Nanobody design against a Vibrio DUF4174 domain-containing protein

Target, the DUF4174 domain-containing protein from Vibrio: MKHIILFLLISVFTLPSWADNLLLFINSDDQLQQQQVNVFNHLLFEEKIRGYETVYIIDLAQEQRPFRGEAEYIHDDQGFYSAKYLPTQTPQVMVVGRQGVRQSYRLTDFLGHYLPPSAKEFP

Starting nanobody, numbered sequentially along the chain: QVQLVESGGGLVQAGGSLRLSCAASGRTSKIKWMGWFRQAPGKERESVAAIDVVFEITHYADSVKGRFTISRDNSKNTVYLQMNSLKPEDTAVYYCAASGSYSGLSPSDYTYWGQGTQVTVSS

This is the structural model for those sequences.
Amino acid sequence: MKHIILFLLISVFTLPSWADNLLLFINSDDQLQQQQVNVFNHLLFEEKIRGYETVYIIDLAQEQRPFRGEAEYIHDDQGFYSAKYLPTQTPQVMVVGRQGVRQSYRLTDFLGHYLPPSAKEFP
Amino acid sequence: QVQLVESGGGLVQAGGSLRLSCAASGRTSKIKWMGWFRQAPGKERESVAAIDVVFEITHYADSVKGRFTISRDNSKNTVYLQMNSLKPEDTAVYYCAASGSYSGLSPSDYTYWGQGTQVTVSS
């Protein structure tokens, strides 16, 4: 009878921490990304996404669009913020601690931790 | 509701160095960018160097790249401008400024201004 080594340590998903910032890199010139960000904003408004020090949306689009939401919005039209963090794709989520990027996700994978599996795109 | 106090200006010979300091006080948590601007007699105020105080992203005017370095002391809400290899054309009043928005490239982005400190570079 050997004890399992504590299985809760193998979470693929990095749990929120008040010492961490959440950075979402997007390109709002892409309408699909606008729709995906709306889902993220809704989850943030409902406090399903919570426990971070600050949530940033960093928008790499050339055209600035109106933003409504709970996150701090940055229009990174000259690439200063993306040059620091080097996202490999958009939309991309980064969990950033004091020593740098702790974890990175595709937005769809990140949202999958908050959305029910059968939530719905019905006709 | 933010006060900025500059120091470190003076007279220096060409090729010399100066270090300017700008201490921020008041509601400093709202500051996103701090920067140095300069204005020579009969000229428009121009950007010299700026720093995003949250992400520590720096920007420099082409005329000062490689000679000037902006830096920050988080514990003192203080921004520095190290000026090396000074030239007579660097002679100006230098102003510290702070912005509450994530835009810090032009003077119009800045809400809070110091009184200015004179830098004079003799040949």

All structures and outcomes described here came from a structural model and are plausible predictions, untested by experiment.

The first design, D52Y/V54I/F55V in CDR2, ranked far worse than the starting sequence. In the parent sequence, the binder's Asp52 hydrogen-bonded to target Tyr81, and Val54 only grazed target Tyr56. The binder's Phe55 lay against target Leu23, Tyr56, Ile74, Tyr81 and Tyr85, with a backbone hydrogen bond to Lys84. The mutant could not be placed reliably on the target. Losing the carboxylate or shrinking the side chain at 55 could each have contributed.

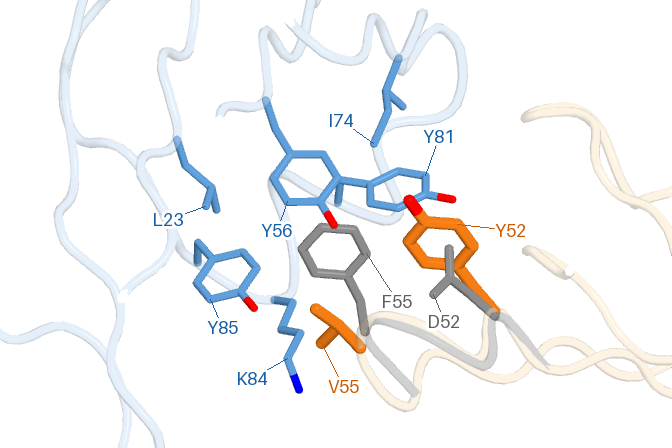
F55V and D52Y laid onto the parent's pose near target Leu23, Tyr56, Tyr81 and Tyr85, with old side chains in gray, new ones in orange and target residues in blue. The close-ups each come from a single predicted structure, whose polar contacts are dashed; only those that persist from model to model count as bonds in the text.

F55W/Y102H/L105Y was strongly disfavored by the calculation. In the parent's CDR3, Tyr102 hydrogen-bonded to target Glu72 and rested against Ile74, both on a strand, while Leu105 touched Phe80 on a target helix. The mutant had no dependable binding position. A shorter histidine might have fallen short of Glu72, or the larger rings might have crowded the interface.

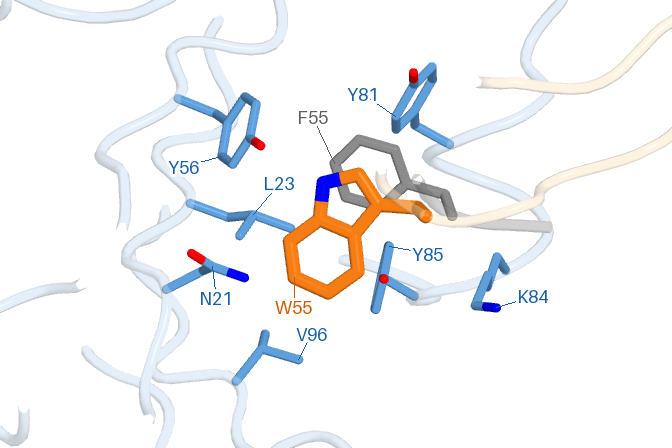
F55W with target Leu23, Tyr56, Tyr81 and Tyr85.

D52P/V54A/L105Y was predicted to be very harmful, and its placement was uncertain. Proline at binder position 52 could not supply aspartate's hydrogen bond to target Tyr81, and tyrosine at 105 put a larger ring where leucine had met target Phe80. Their effects could not be separated from that of trimming Val54.

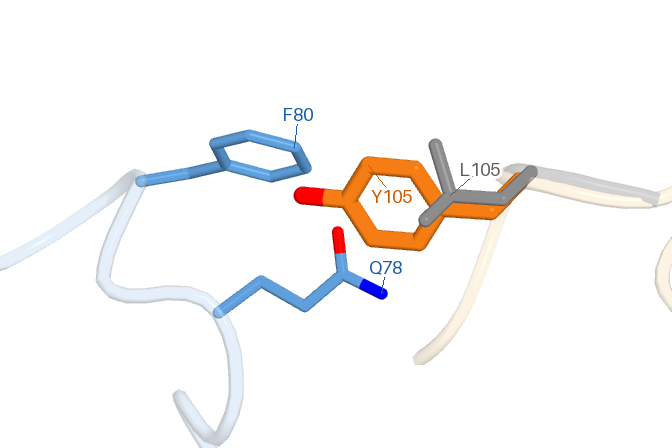
L105Y laid onto the parent's pose beside target Gln78 and Phe80.

D52Y/F55L/L105D also ranked far worse, with no trustworthy model of the complex. It again removed the binder's Asp52, and it put a charge where Leu105 had offered target Phe80 a nonpolar surface. Either was a plausible cost, and the role of leucine at 55 remained unknown.

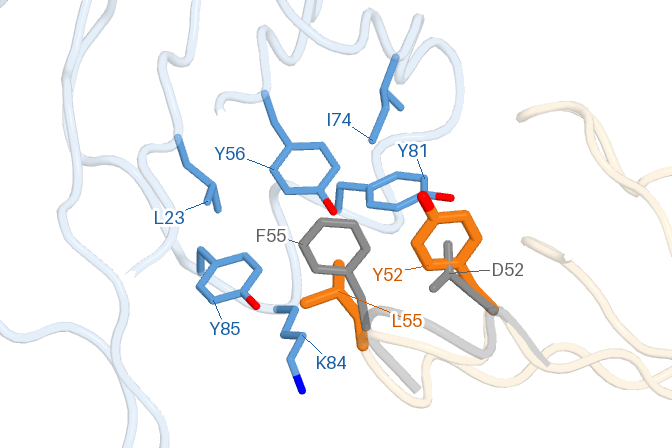
F55L and D52Y laid onto the parent's pose near target Leu23, Tyr56, Tyr81 and Tyr85.

The calculation strongly disfavored V54W/H59D/Y102F. Phenylalanine kept the ring of the binder's Tyr102 but lacked the hydroxyl suited to bonding with target Glu72. Aspartate replaced the His59 ring that had leaned on target Phe80, and tryptophan added bulk at the edge of the site. With no reliable placement, none could be singled out.

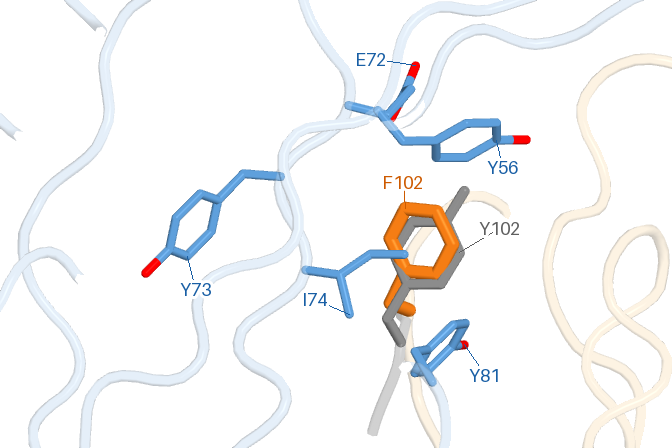
Y102F with target Tyr56, Glu72, Ile74 and Tyr81.

K32G/I57Y/L105Y was computed to be highly unfavorable. In the parent, Lys32 in CDR1 only brushed target Glu72, while Ile57 in CDR2 sat against the helical target residues Phe80, Tyr81 and Lys84. Tyrosines at 57 and 105 may have been too bulky around Phe80, although the mutant's position was too uncertain to show this.

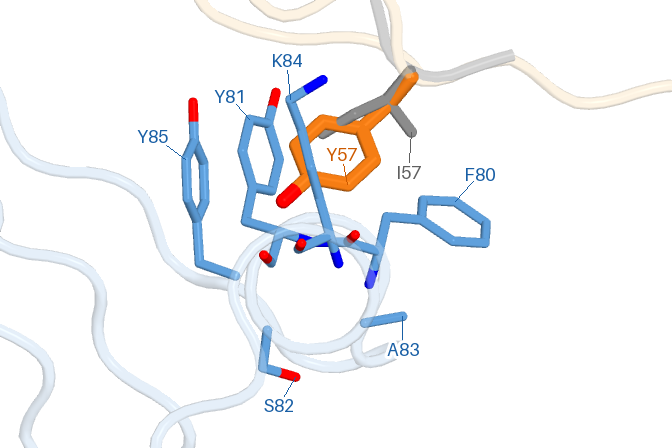
I57Y laid onto the parent's pose near target Phe80, Tyr81 and Lys84.

D52I/F55L/I57L ranked far below the parent sequence and could not be docked with confidence. All three binder positions had touched target Tyr81. The leucines preserved nonpolar character, but isoleucine at 52 had no side-chain group for hydrogen bonding. This was consistent with a need for Asp52, without isolating it.

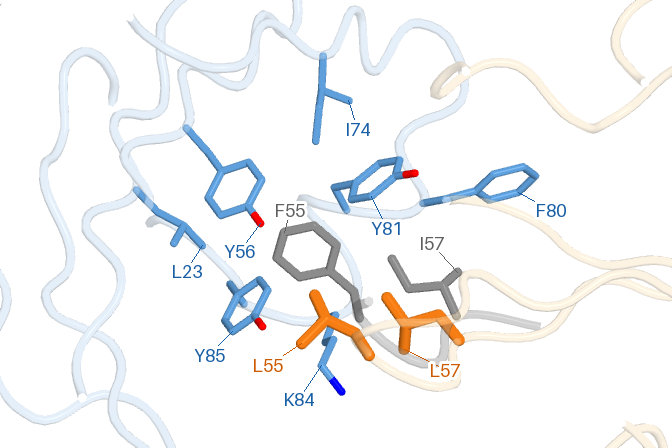
F55L and I57L laid onto the parent's pose near target Tyr56, Phe80, Tyr81 and Tyr85.

G104P in CDR3 was predicted to bind more tightly and became the parent sequence. The binder's Gly104 had made no lasting contact, whereas the proline ring settled against target Phe80. Target Glu72 also gained a salt bridge from the binder's Lys32 and closer contact with Tyr102, while the binder's Phe55 lost touch with target Ile74. Proline probably helped by covering more of the Phe80 ring and by stiffening the loop.

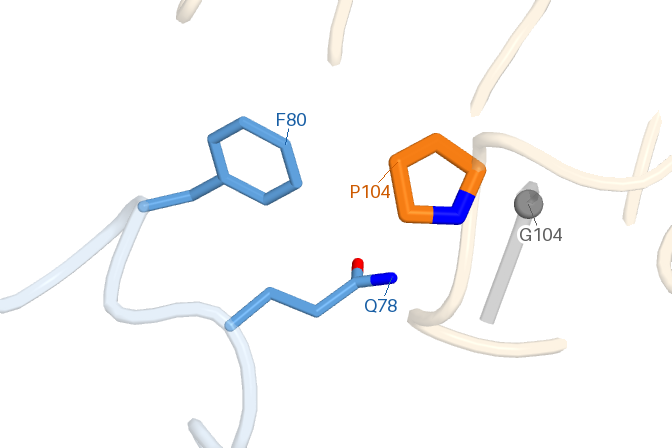
G104P beside target Gln78 and Phe80.

I57P ranked far worse than this new parent. The binder's Ile57 had contacted target Phe80, Tyr81 and Lys84, and with proline the complex was no longer modelled reliably. Proline shortens the side chain and restricts the backbone, which may not have suited CDR2 with its other residues unchanged.

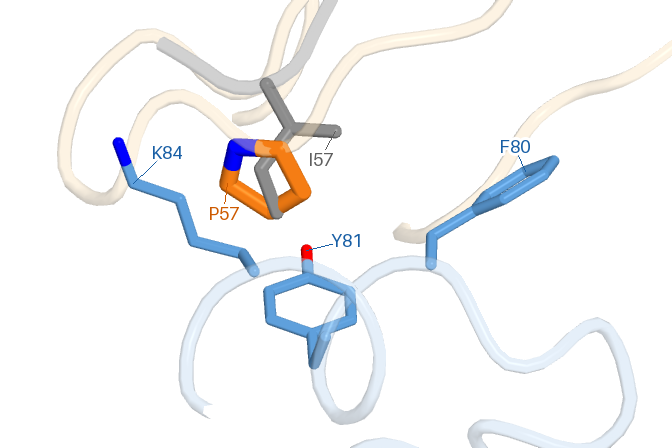
I57P with target Phe80, Tyr81 and Lys84.

I57P/S103K/L105G was likewise strongly disfavored, with no clear placement. Glycine removed the binder's Leu105 side chain, which in this parent touched target Gln78 and Phe80, and lysine replaced a Ser103 that only skimmed Gln78. Because I57P alone had produced a similar drop, little could be learned about the other two mutations.

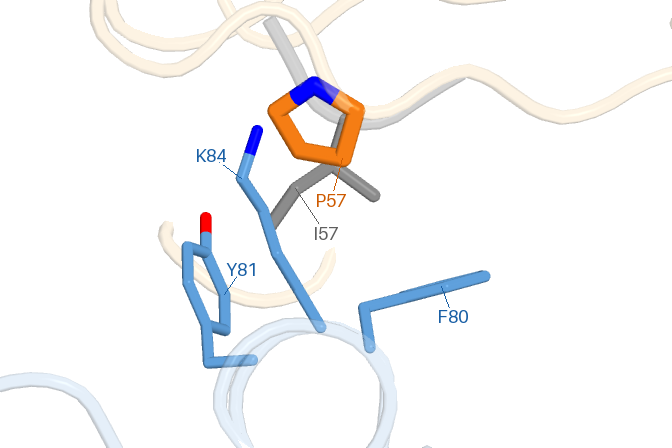
I57P laid onto the parent's pose near target Phe80, Tyr81 and Lys84.

F55L alone was predicted to be harmless, ranking about level with the parent, and was not kept. Leucine retained contact with target Leu23, Tyr56 and Tyr81 and picked up Asn21, but gave up Tyr85 and the backbone hydrogen bond to Lys84. The binder's Tyr102 also lay less closely against target Glu72. This largely hydrophobic patch apparently did not require an aromatic partner.

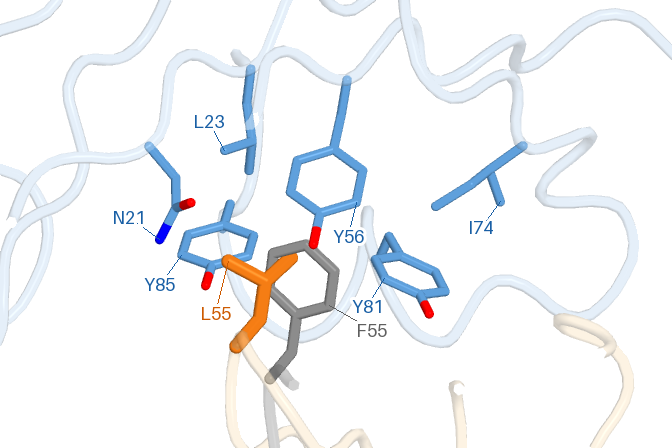
F55L with target Asn21, Leu23, Tyr56, Tyr81 and Tyr85.

F55Y/Y102A/P104Y was computed to be very unfavorable, and the binder's position became uncertain. Alanine removed the Tyr102 side chain, which had hydrogen-bonded to target Glu72 and touched Ile74 and Tyr81. The design also exchanged the helpful Pro104 beside target Phe80 for a large ring and added a hydroxyl at 55. Any of these could have mattered.

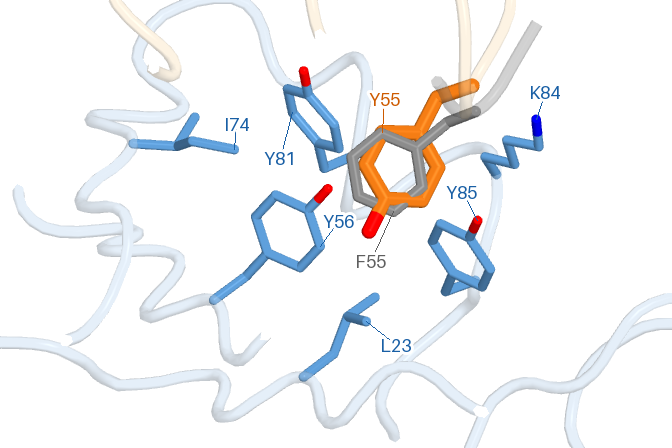
F55Y with target Leu23, Tyr56, Tyr81 and Tyr85.

I57F/S103Y/L105I ranked much worse and yielded no dependable complex. Phenylalanine enlarged the binder side chain facing target Phe80, Tyr81 and Lys84, tyrosine added bulk near target Gln78, and isoleucine shifted the branching at 105. As with I57Y, crowding against the helix was a possible but unproven cause.

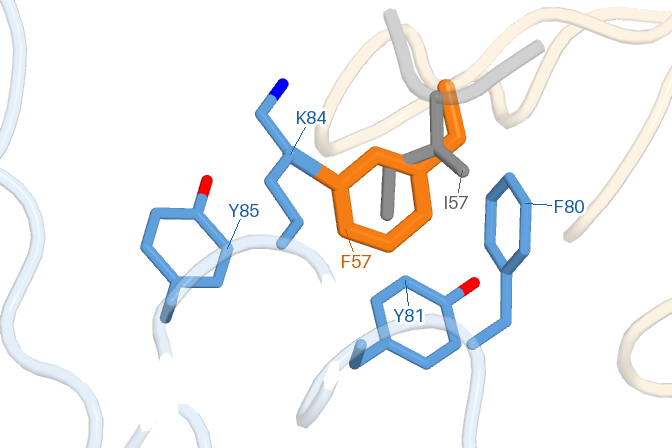
I57F with target Phe80, Tyr81, Lys84 and Tyr85.

F55L/I57P/D109Y was favored by the calculation and became the parent sequence. The binder's Leu55 contacted target Tyr56, Tyr81 and Tyr85, no longer reaching Leu23, and its backbone hydrogen bond went to Tyr85 in place of Lys84. Pro57 kept isoleucine's contacts with target Phe80, Tyr81 and Lys84. Position 109 in CDR3 made no persistent contact before or after. Since F55L alone had been neutral and I57P alone very harmful, the gain seemed to depend on the combination. Leucine may have let the proline-containing loop settle differently, or Tyr109 may have acted indirectly.

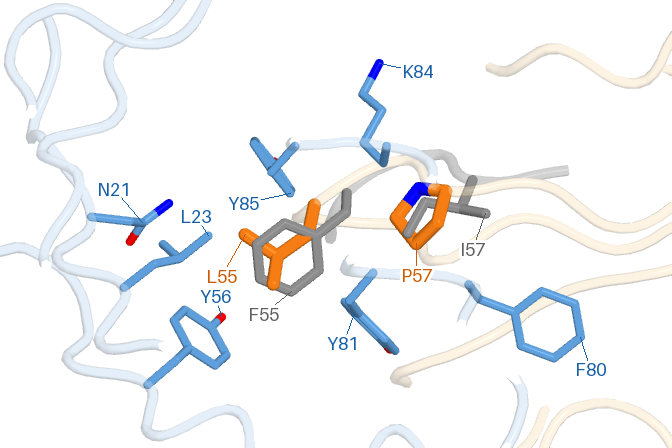
F55L and I57P with target Tyr56, Phe80, Tyr81, Lys84 and Tyr85.

S101G in CDR3 was predicted to bind more weakly. Neither serine nor glycine made lasting contact with the target, so the contacts did not explain the result. Glycine may have loosened the loop next to the binder's Tyr102.

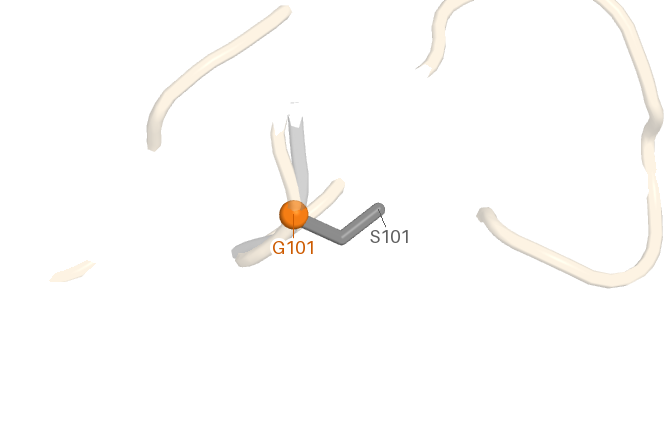
S101G, with no target residue close enough to be drawn.

V53P/G100L/S103K ranked better and was carried forward as the parent sequence. The binder's Ser103 had no stable contact in the preceding parent, whereas Lys103 formed a salt bridge with Asp77 in a target loop and a hydrogen bond to the backbone of target His75. A long, positively charged side chain suited these acceptors and offered the most direct explanation. Positions 53 and 100 had no regular target contact before or after, but proline and leucine could have shaped their loops, so lysine could not take sole credit.

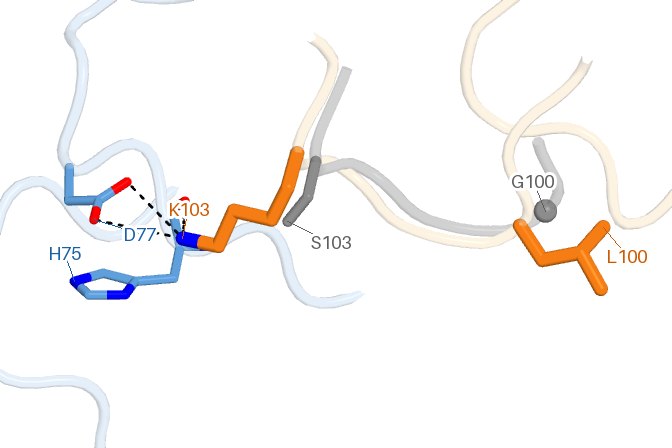
S103K and G100L with target His75 and Asp77.

K30R/W33I/E56G left the ranking essentially unchanged and was not kept. In CDR1, Trp33 had touched target Phe80 and Tyr81 and hydrogen-bonded to Tyr81, while isoleucine retained only Phe80. Binder position 30 stayed out of contact, and position 56 still just grazed target Lys84. Elsewhere, the binder's Pro57 regained contact with target Lys84, which had lapsed in the parent, and Lys103 added a hydrogen bond to target His75. The binder's Leu55 and Leu105 lost target Tyr85 and Phe80, respectively. These gains and losses may have balanced.

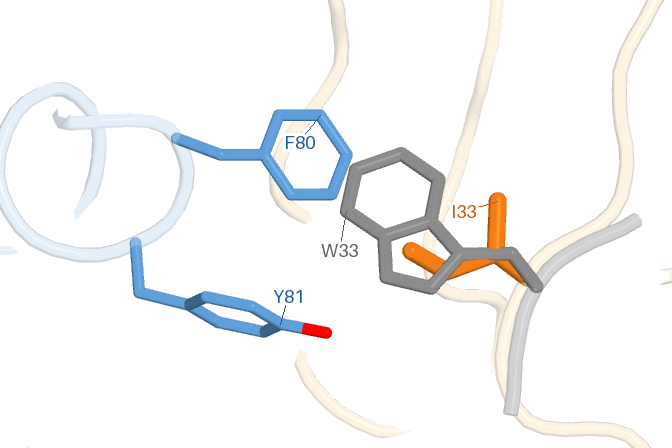
W33I, from the triple mutant, with target Phe80 and Tyr81.

W33I alone was computed to be neutral, and the parent sequence stood. Isoleucine again kept target Phe80 and lost Tyr81. The gains at the binder's Pro57 and Lys103 recurred, and Leu105 shifted from target Phe80 to Gln78. The tryptophan's hydrogen bond therefore seemed dispensable here, perhaps because the binder's Asp52 still bonded to target Tyr81.

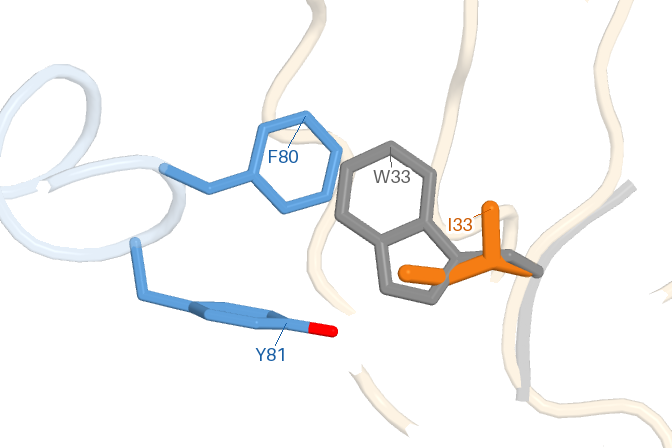
W33I as a single mutation, with target Phe80 and Tyr81.

The best design carried V53P/F55L/I57P/G100L/S103K/G104P/D109Y. It ranked far better than the starting nanobody, and its interface was predicted with confidence.

Final sequence: QVQLVESGGGLVQAGGSLRLSCAASGRTSKIKWMGWFRQAPGKERESVAAIDPVLEPTHYADSVKGRFTISRDNSKNTVYLQMNSLKPEDTAVYYCAASLSYKPLSPSYYTYWGQGTQVTVSS

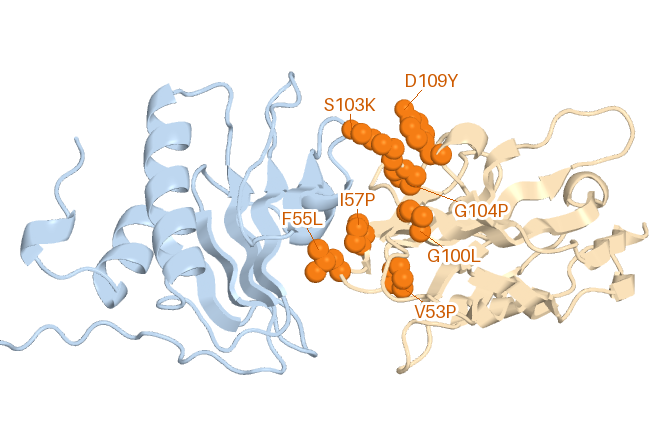
The whole final complex, with the target in pale blue, the binder in pale orange and side chains that differ from the start as orange spheres.

Overall, the predictions favored a binder that covered the target's helical Phe80 and Tyr81 with closely fitting, mostly nonpolar side chains. The binder's Trp33, Pro57, His59, Pro104 and Leu105 surrounded Phe80, and proline at 104 was the only mutation that helped in isolation. Isoleucine served about as well as tryptophan at 33. The patch formed by target Tyr56, Tyr81 and Tyr85 accepted leucine or phenylalanine at binder position 55, while proline at 57 was favored only once accompanied by Leu55 and Tyr109.

The favored polar partners were the binder's Asp52 for target Tyr81, Lys32 and Tyr102 for target Glu72, and Lys103 for target Asp77 and the His75 backbone. The predictions argued against glycine at 101 and against introducing proline at 57 alone. Every design that replaced Asp52, Tyr102 or Leu105, or put an aromatic ring at 57, also ranked far worse, so those changes appeared best avoided, although each was tested only alongside other mutations.